Interviewer: What is the target, and where does the binder sit?

Designer: The target is an Fe/B12 periplasmic-binding domain-containing protein from Nitrosomonadales. The binder, a nanobody, covers a site made mostly of loops, with some helix and strand. The effects on binding described here are believable, but they and the structures are computed, not measured.

Interviewer: The target sequence is: MRAYFQIAAAPLLTVNDAHIVSDVLRLCGAQNVFAAVPLLTPAISNEALVKENPQLMLAVAATHEQEEETKKIWRGLPLIAARQGRMAFIHPDLISRSTPRILLGAKRICEQIESARH

The starting nanobody, our first reference, is: EVQLQASGGGLVQPGGSLRLSCAASGITLPINQMSWYRQAPGKQREVVATITNDLKAYYQDSVEGRFTISRDMAKNTVYLQMNSLKPEDTAVYFCNAITEDGLPIPYWGQGTQVTVSS

This is the structural model for those sequences.
């Protein structure tokens, strides 16, 4: 499963293979499409994202409103995952600092990846 | 509270030089990287240069060889030395810091205007 994890937009920020988020994706049977970029949290272009055209789009969102705003932006790009509704969201509290919360974040990410395998 | 204060912009003739600086205060988490971004009128904000906490530098192709990013760890300040300036370098320049607490957290400074005009 080729996946994209979005940290922020305007500009698009993601993570490379050295980040713990990529470790979680790999554990869940997914591949970070920006794993090979040499910077830990690189800025990428809309063109680079479209070129990779991941099967699953993941982002951090704290509210339903933030989820809907992010979905709207992604649907404005020619992305297979957006067309198929393969867009998932993780609350920032599930993947920051707390050891018990990071386990819940990993479980949530794995659930989204397994759901997207249909 | 993290605050980033950027300065050093101005009007300069083509071929001229400017030095931008950005001082960070209120930092309680480790900084993974600091960057300069720019936004020209009608364009998206784009990364210009990034320096990591091990002082490794990364540049956009259009500025490599002309711009130098550097960091004063004692002052918690990032610099951008801009040489051989061209009209296409005209933009508002923003500094950025990314901290980490399990999840990368970006902070933005206010922009400083750079204008390259004959």
């Amino acid at each position: 499963m080729r996946a994209y994890f979005q940290i922020a937009a305007a500009p698009l920020l993601t993570v490379n293979d050295a980040h713990i988020v990529s470790d979680v994706l790999r554990l869940c049977g997914a591949q970070n499409v920006f794993a090979a970029v040499p910077l830990l949290t690189p800025a990428i272009s809309n063109e680079a994202l479209v070129k990779e055209n991941p099967q699953l789009m993941l982002a951090v969102a704290a509210t339903h409103e933030q989820e809907e705003e992010t979905k709207k932006i992604w649907r404005g790009l020619p992305l297979i995952a957006a067309r198929q509704g393969r867009m998932a969201f993780i609350h920032p509290d599930l993947i920051s600092r707390s050891t018990p919360r990071i386990l819940l974040g990993a479980k949530r990410i794995c659930e989204q990846i397994e759901s997207a395998r249909h | 509270e993290v605050q980033l204060q950027a300065s050093g912009g101005g009007l300069v003739q083509p071929g001229g030089s400017l030095r931008l600086s950005c001082a960070a205060s209120g930092i309680t988490l480790p900084i993974n990287q600091m960057s300069w971004y720019r936004q020209a009128p009608g364009k998206q904000r784009e990364v210009v240069a990034t320096i990591t906490n091990d002082l490794k530098a990364y540049y956009q192709d259009s500025v490599e060889g002309r711009f130098t990013i550097s960091r004063d760890m004692a002052k918690n300040t990032v610099y951008l030395q801009m040489n051989s300036l061209k009209p296409e370098d005209t933009a508002v320049y923003f500094c950025n810091a990314i901290t980490e607490d399990g999840l990368p957290i970006p902070y933005w400074g206010q922009g400083t205007q750079v204008t390259v005009s004959s």

Numbering runs sequentially along each chain, without an antibody scheme. What does P104S do in the binder's CDR3 loop?

Designer: It is predicted to bind worse. Proline rests against target I7, H19 and T41, whereas serine finds no lasting contact. Binder D101 also loses its backbone hydrogen bond to target R97, so the rigid proline may help position the loop.

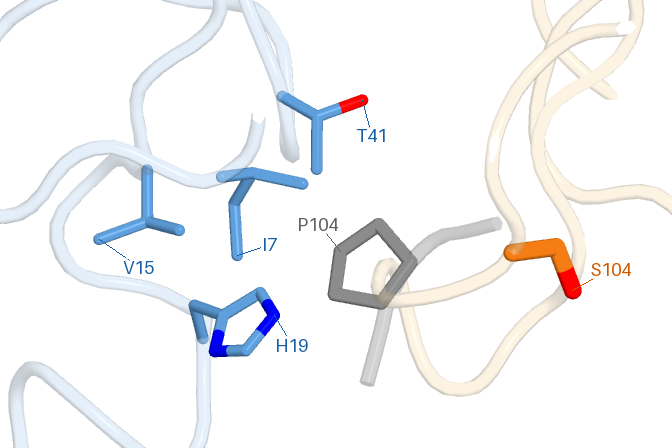
P104S beside target I7, V15, H19 and T41, with the old side chain gray, the new one orange and target residues blue. Dashes in these pictures mark polar contacts in a single prediction; the description keeps to bonds found in a majority of the models.

Interviewer: And G102M, in the same loop?

Designer: This mutant is a poorer predicted binder. Glycine skims target H19, I20 and I95 through R97, and with methionine there is no reliable placement. There may be too little room for a side chain.

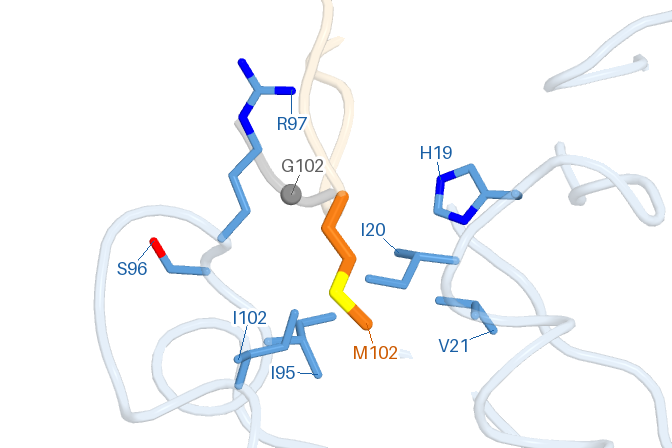
G102M with target H19, I20, I95, S96 and R97.

Interviewer: What about T52A in CDR2?

Designer: Predicted binding is about the same, and the reference stays. Both residues only graze target L39, so the threonine seems to contribute little.

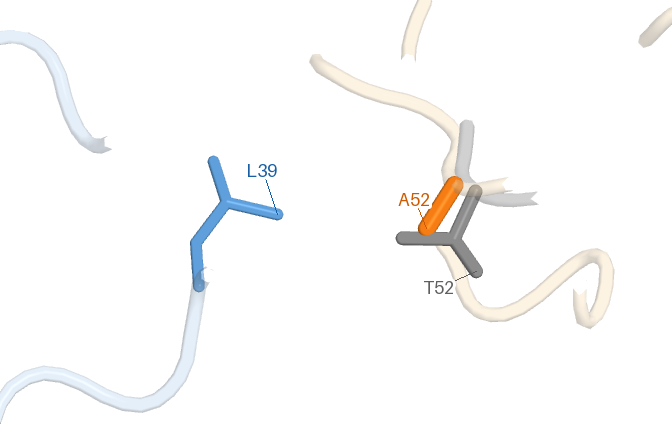
T52A beside target L39.

Interviewer: And Y58F, also in CDR2?

Designer: It is predicted to bind better and becomes the reference. Either ring lies against target P38 and L39. Dropping the hydroxyl may suit that nonpolar patch, but the unchanged contacts don't explain the gain.

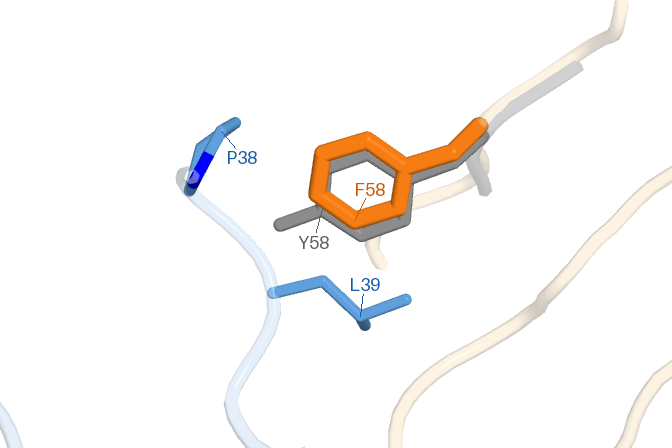
Y58F with target P38 and L39.

Interviewer: What does P104S do with F58 in place?

Designer: It is predicted to destabilize the complex. Proline's packing against target I7, V15, H19 and T41 disappears, and serine makes no consistent contact in return.

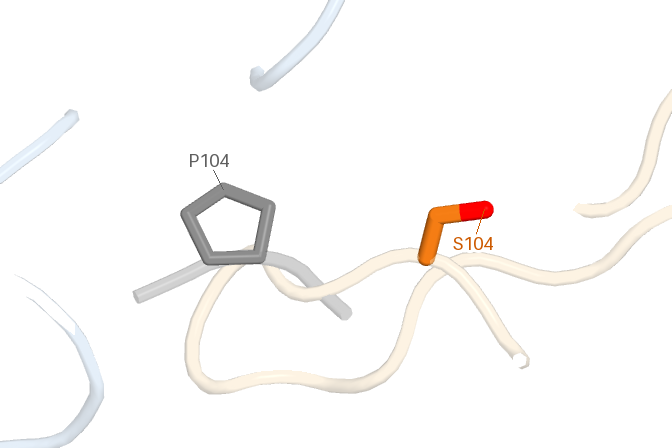
P104S, with the old binder laid onto the new pose.

Interviewer: How about reversing a CDR3 charge with D101R?

Designer: That gives a poorer predicted binder. Aspartate brushes target I95 through S98, while arginine settles against nothing. Repulsion from target R97 is a possible reason.

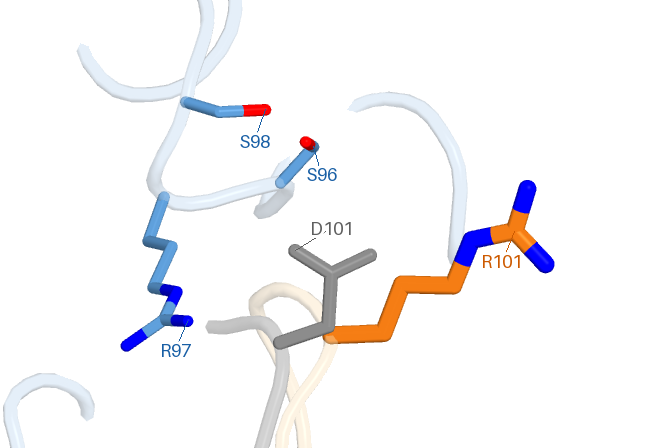
D101R near target S96, R97 and S98.

Interviewer: What happens with T99V in CDR3?

Designer: It is predicted to stabilize the complex, so it joins Y58F in the reference. Neither residue keeps contact with the target, but binder N32 now meets target L40. Swapping a hydroxyl for a methyl may act indirectly, through loop shape.

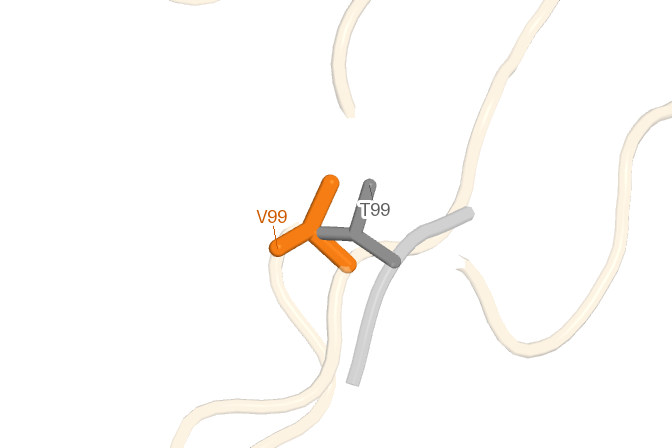
The T99V substitution in the binder.

Interviewer: And P104S on this reference?

Designer: The mutant is predicted to bind worse. Serine now hydrogen-bonds to target H19 and touches T41, but gives up proline's contacts with I7 and V15. Meanwhile binder E100 loses its hydrogen bond and packing with H19, so the two polar side chains may compete for that histidine.

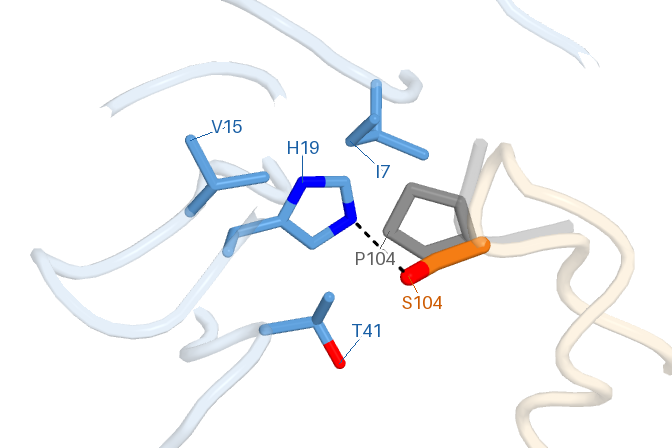
P104S with target I7, V15, H19 and T41.

Interviewer: What about E100L+P104S?

Designer: The pair is predicted to bind better, and both substitutions enter the reference. Where glutamate engaged target H19, leucine lies against target L40. Serine hydrogen-bonds to target H19 and T41 and packs against I7 and T41. Since P104S alone is unfavorable, leucine plausibly adds a hydrophobic contact while freeing H19 for serine. Without a mutant carrying only E100L, though, we can't tell whether serine beats proline here.

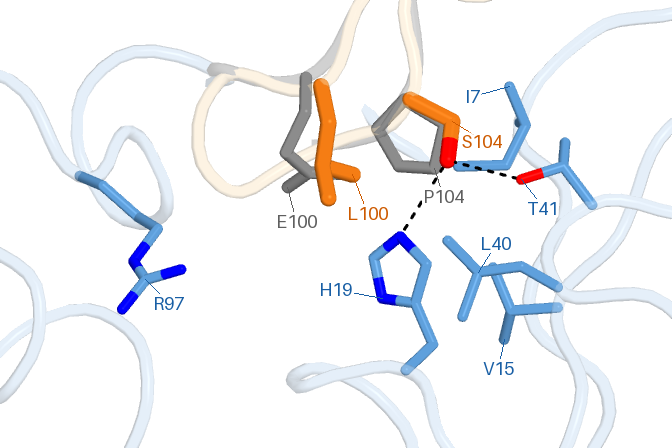
E100L+P104S with target I7, V15, H19, L40, T41 and R97.

Interviewer: What if S104G removes that side chain?

Designer: It is predicted to bind far worse. Serine's hydrogen bonds to target H19 and T41 vanish, and glycine scarcely reaches I7. The loop may also become too flexible.

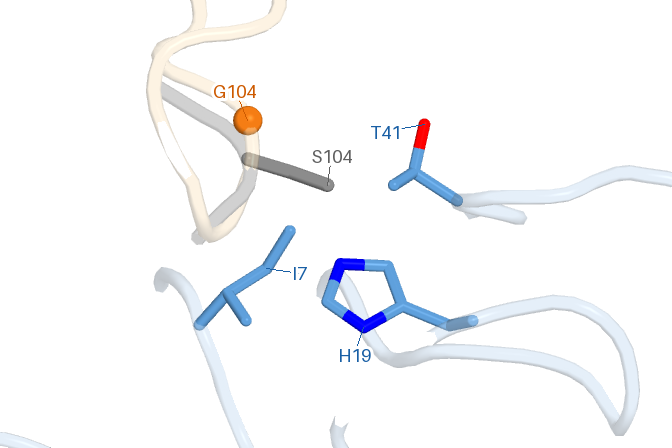
S104G beside target I7, H19 and T41.

Interviewer: And I98L, exchanging isomers in CDR3?

Designer: That is predicted to destabilize the complex greatly. Isoleucine sits against target T41, whereas leucine only grazes T41 and L13. Binder L100 loses target L40, and binder S104 loses its packing with I7 and its hydrogen bond to H19. Isoleucine's branching near the backbone may brace this stretch.

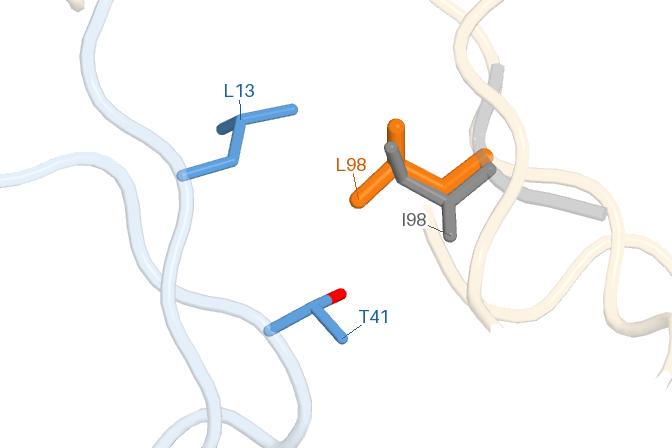
I98L with target L13 and T41.

Interviewer: How does S104H fare?

Designer: It is a much poorer predicted binder. Serine fits among target I7, H19 and T41, but the histidine mutant can't be placed with confidence. Crowding by the ring is a reasonable guess.

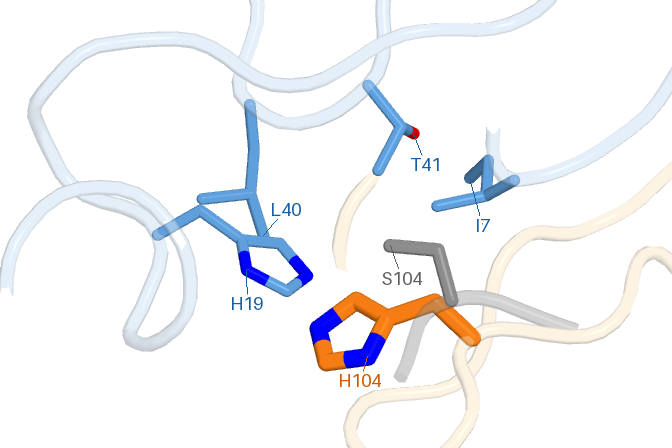
S104H with target I7, H19, L40 and T41.

Interviewer: And F58Y, restoring the CDR2 tyrosine?

Designer: Predicted binding is essentially unchanged, so the reference keeps F58. Both rings cover target P38 and L39. Phenylalanine's earlier advantage apparently depends on the rest of the design.

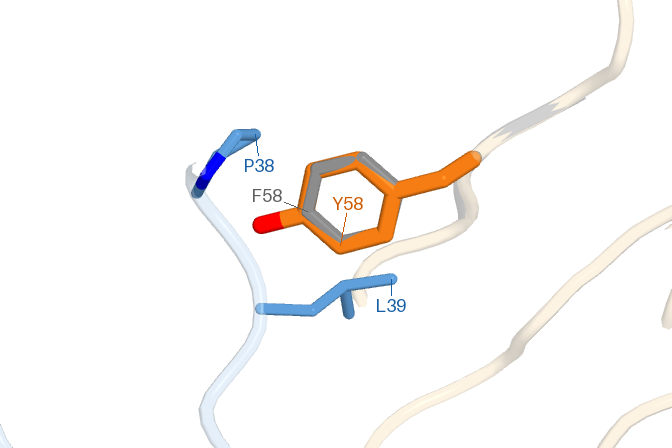
F58Y beside target P38 and L39.

Interviewer: What about T50K+D101E, spanning CDR2 and CDR3?

Designer: Together they are predicted to bind much worse. In the reference, threonine touches target L39 and aspartate hydrogen-bonds to target S96; the mutant has no trustworthy pose. Lysine could put a charge against a hydrophobic surface, or glutamate could overshoot S96, but the effects can't be separated.

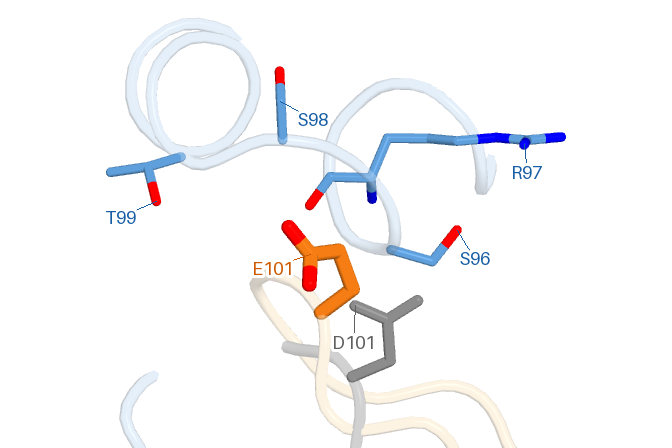
D101E near target S96, R97, S98 and T99.

Interviewer: And L100F+L103F, both in CDR3?

Designer: This is a far poorer predicted binder. Binder F100 keeps target L40 and adds H19. Binder F103 keeps target F5, V60 and I95 and adds I7, H19 and V21, but loses P92. Binder Q33 also loses target L39. The rings reach more widely yet may distort the fit, and neither can be blamed alone.

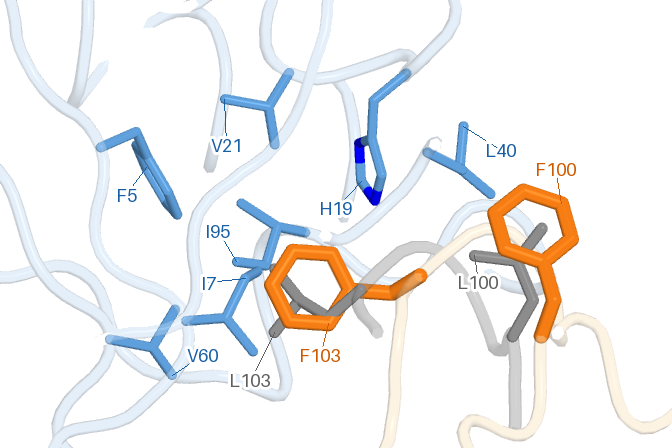
L100F+L103F with target F5, I7, H19, V21, L40, V60 and I95.

Interviewer: What does I98S+S104A do in that loop?

Designer: It is predicted to destabilize the complex. Serine at 98 only brushes target T41, where isoleucine packed, and alanine lacks the hydroxyl that bonded to target H19 and T41. New hydrogen bonds from the binder's backbone to H19 apparently don't compensate. Either substitution could be responsible.

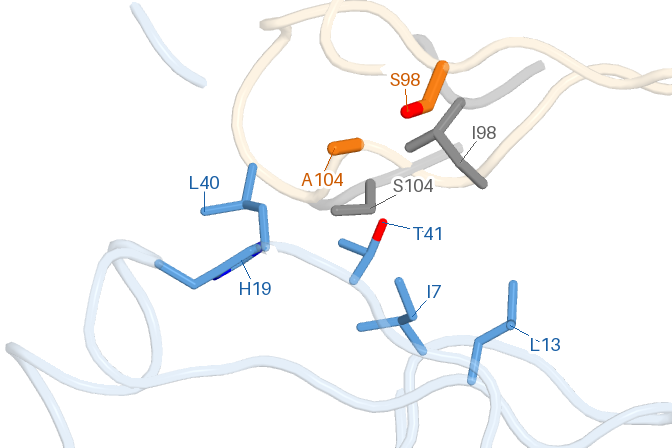
I98S+S104A with target I7, L13, H19, L40 and T41.

Interviewer: Which design comes out best overall?

Designer: The one carrying Y58F+T99V+E100L+P104S. It is predicted to bind far better than the start, with moderate confidence in its modelled interface. Its sequence is: EVQLQASGGGLVQPGGSLRLSCAASGITLPINQMSWYRQAPGKQREVVATITNDLKAFYQDSVEGRFTISRDMAKNTVYLQMNSLKPEDTAVYFCNAIVLDGLSIPYWGQGTQVTVSS

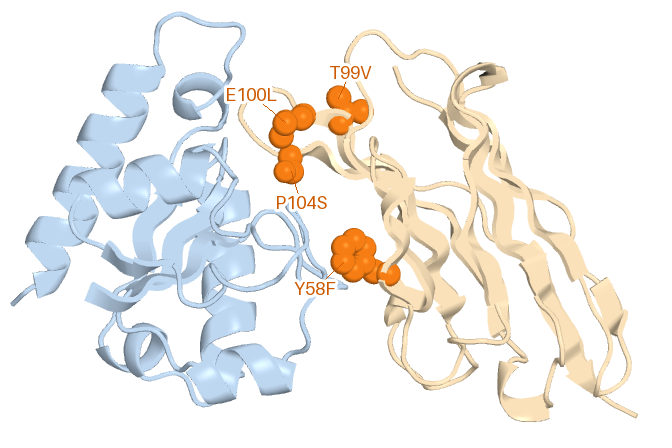
The whole final complex, with the target pale blue, the binder pale orange and side chains that differ from the start as orange spheres.

Interviewer: So what does this target want from a binder?

Designer: The predictions favor a CDR3 with well-fitting aliphatic side chains: isoleucine at 98 against target T41, leucine at 100 against L40, and leucine at 103 against F5, V60, P92 and I95. At binder position 104 they favor a small serine bonding to target H19 and T41 when 100 is leucine, but proline over serine when 100 is glutamate. They also favor valine at 99, glycine at 102, and aspartate at 101 near target S96.

Outside CDR3, an aromatic ring at 58 covers target P38 and L39, while binder N32, Q33 and T50 line the target's L39 to T41 stretch. Framework Y37, V47 and W108 cover target P11 and A43, though no substitution tests them.

The predictions disfavor bulk at binder 102 or 104, glycine at 104, leucine at 98 and arginine at 101. They also disfavor paired phenylalanines at 100 and 103, and lysine at 50 combined with glutamate at 101.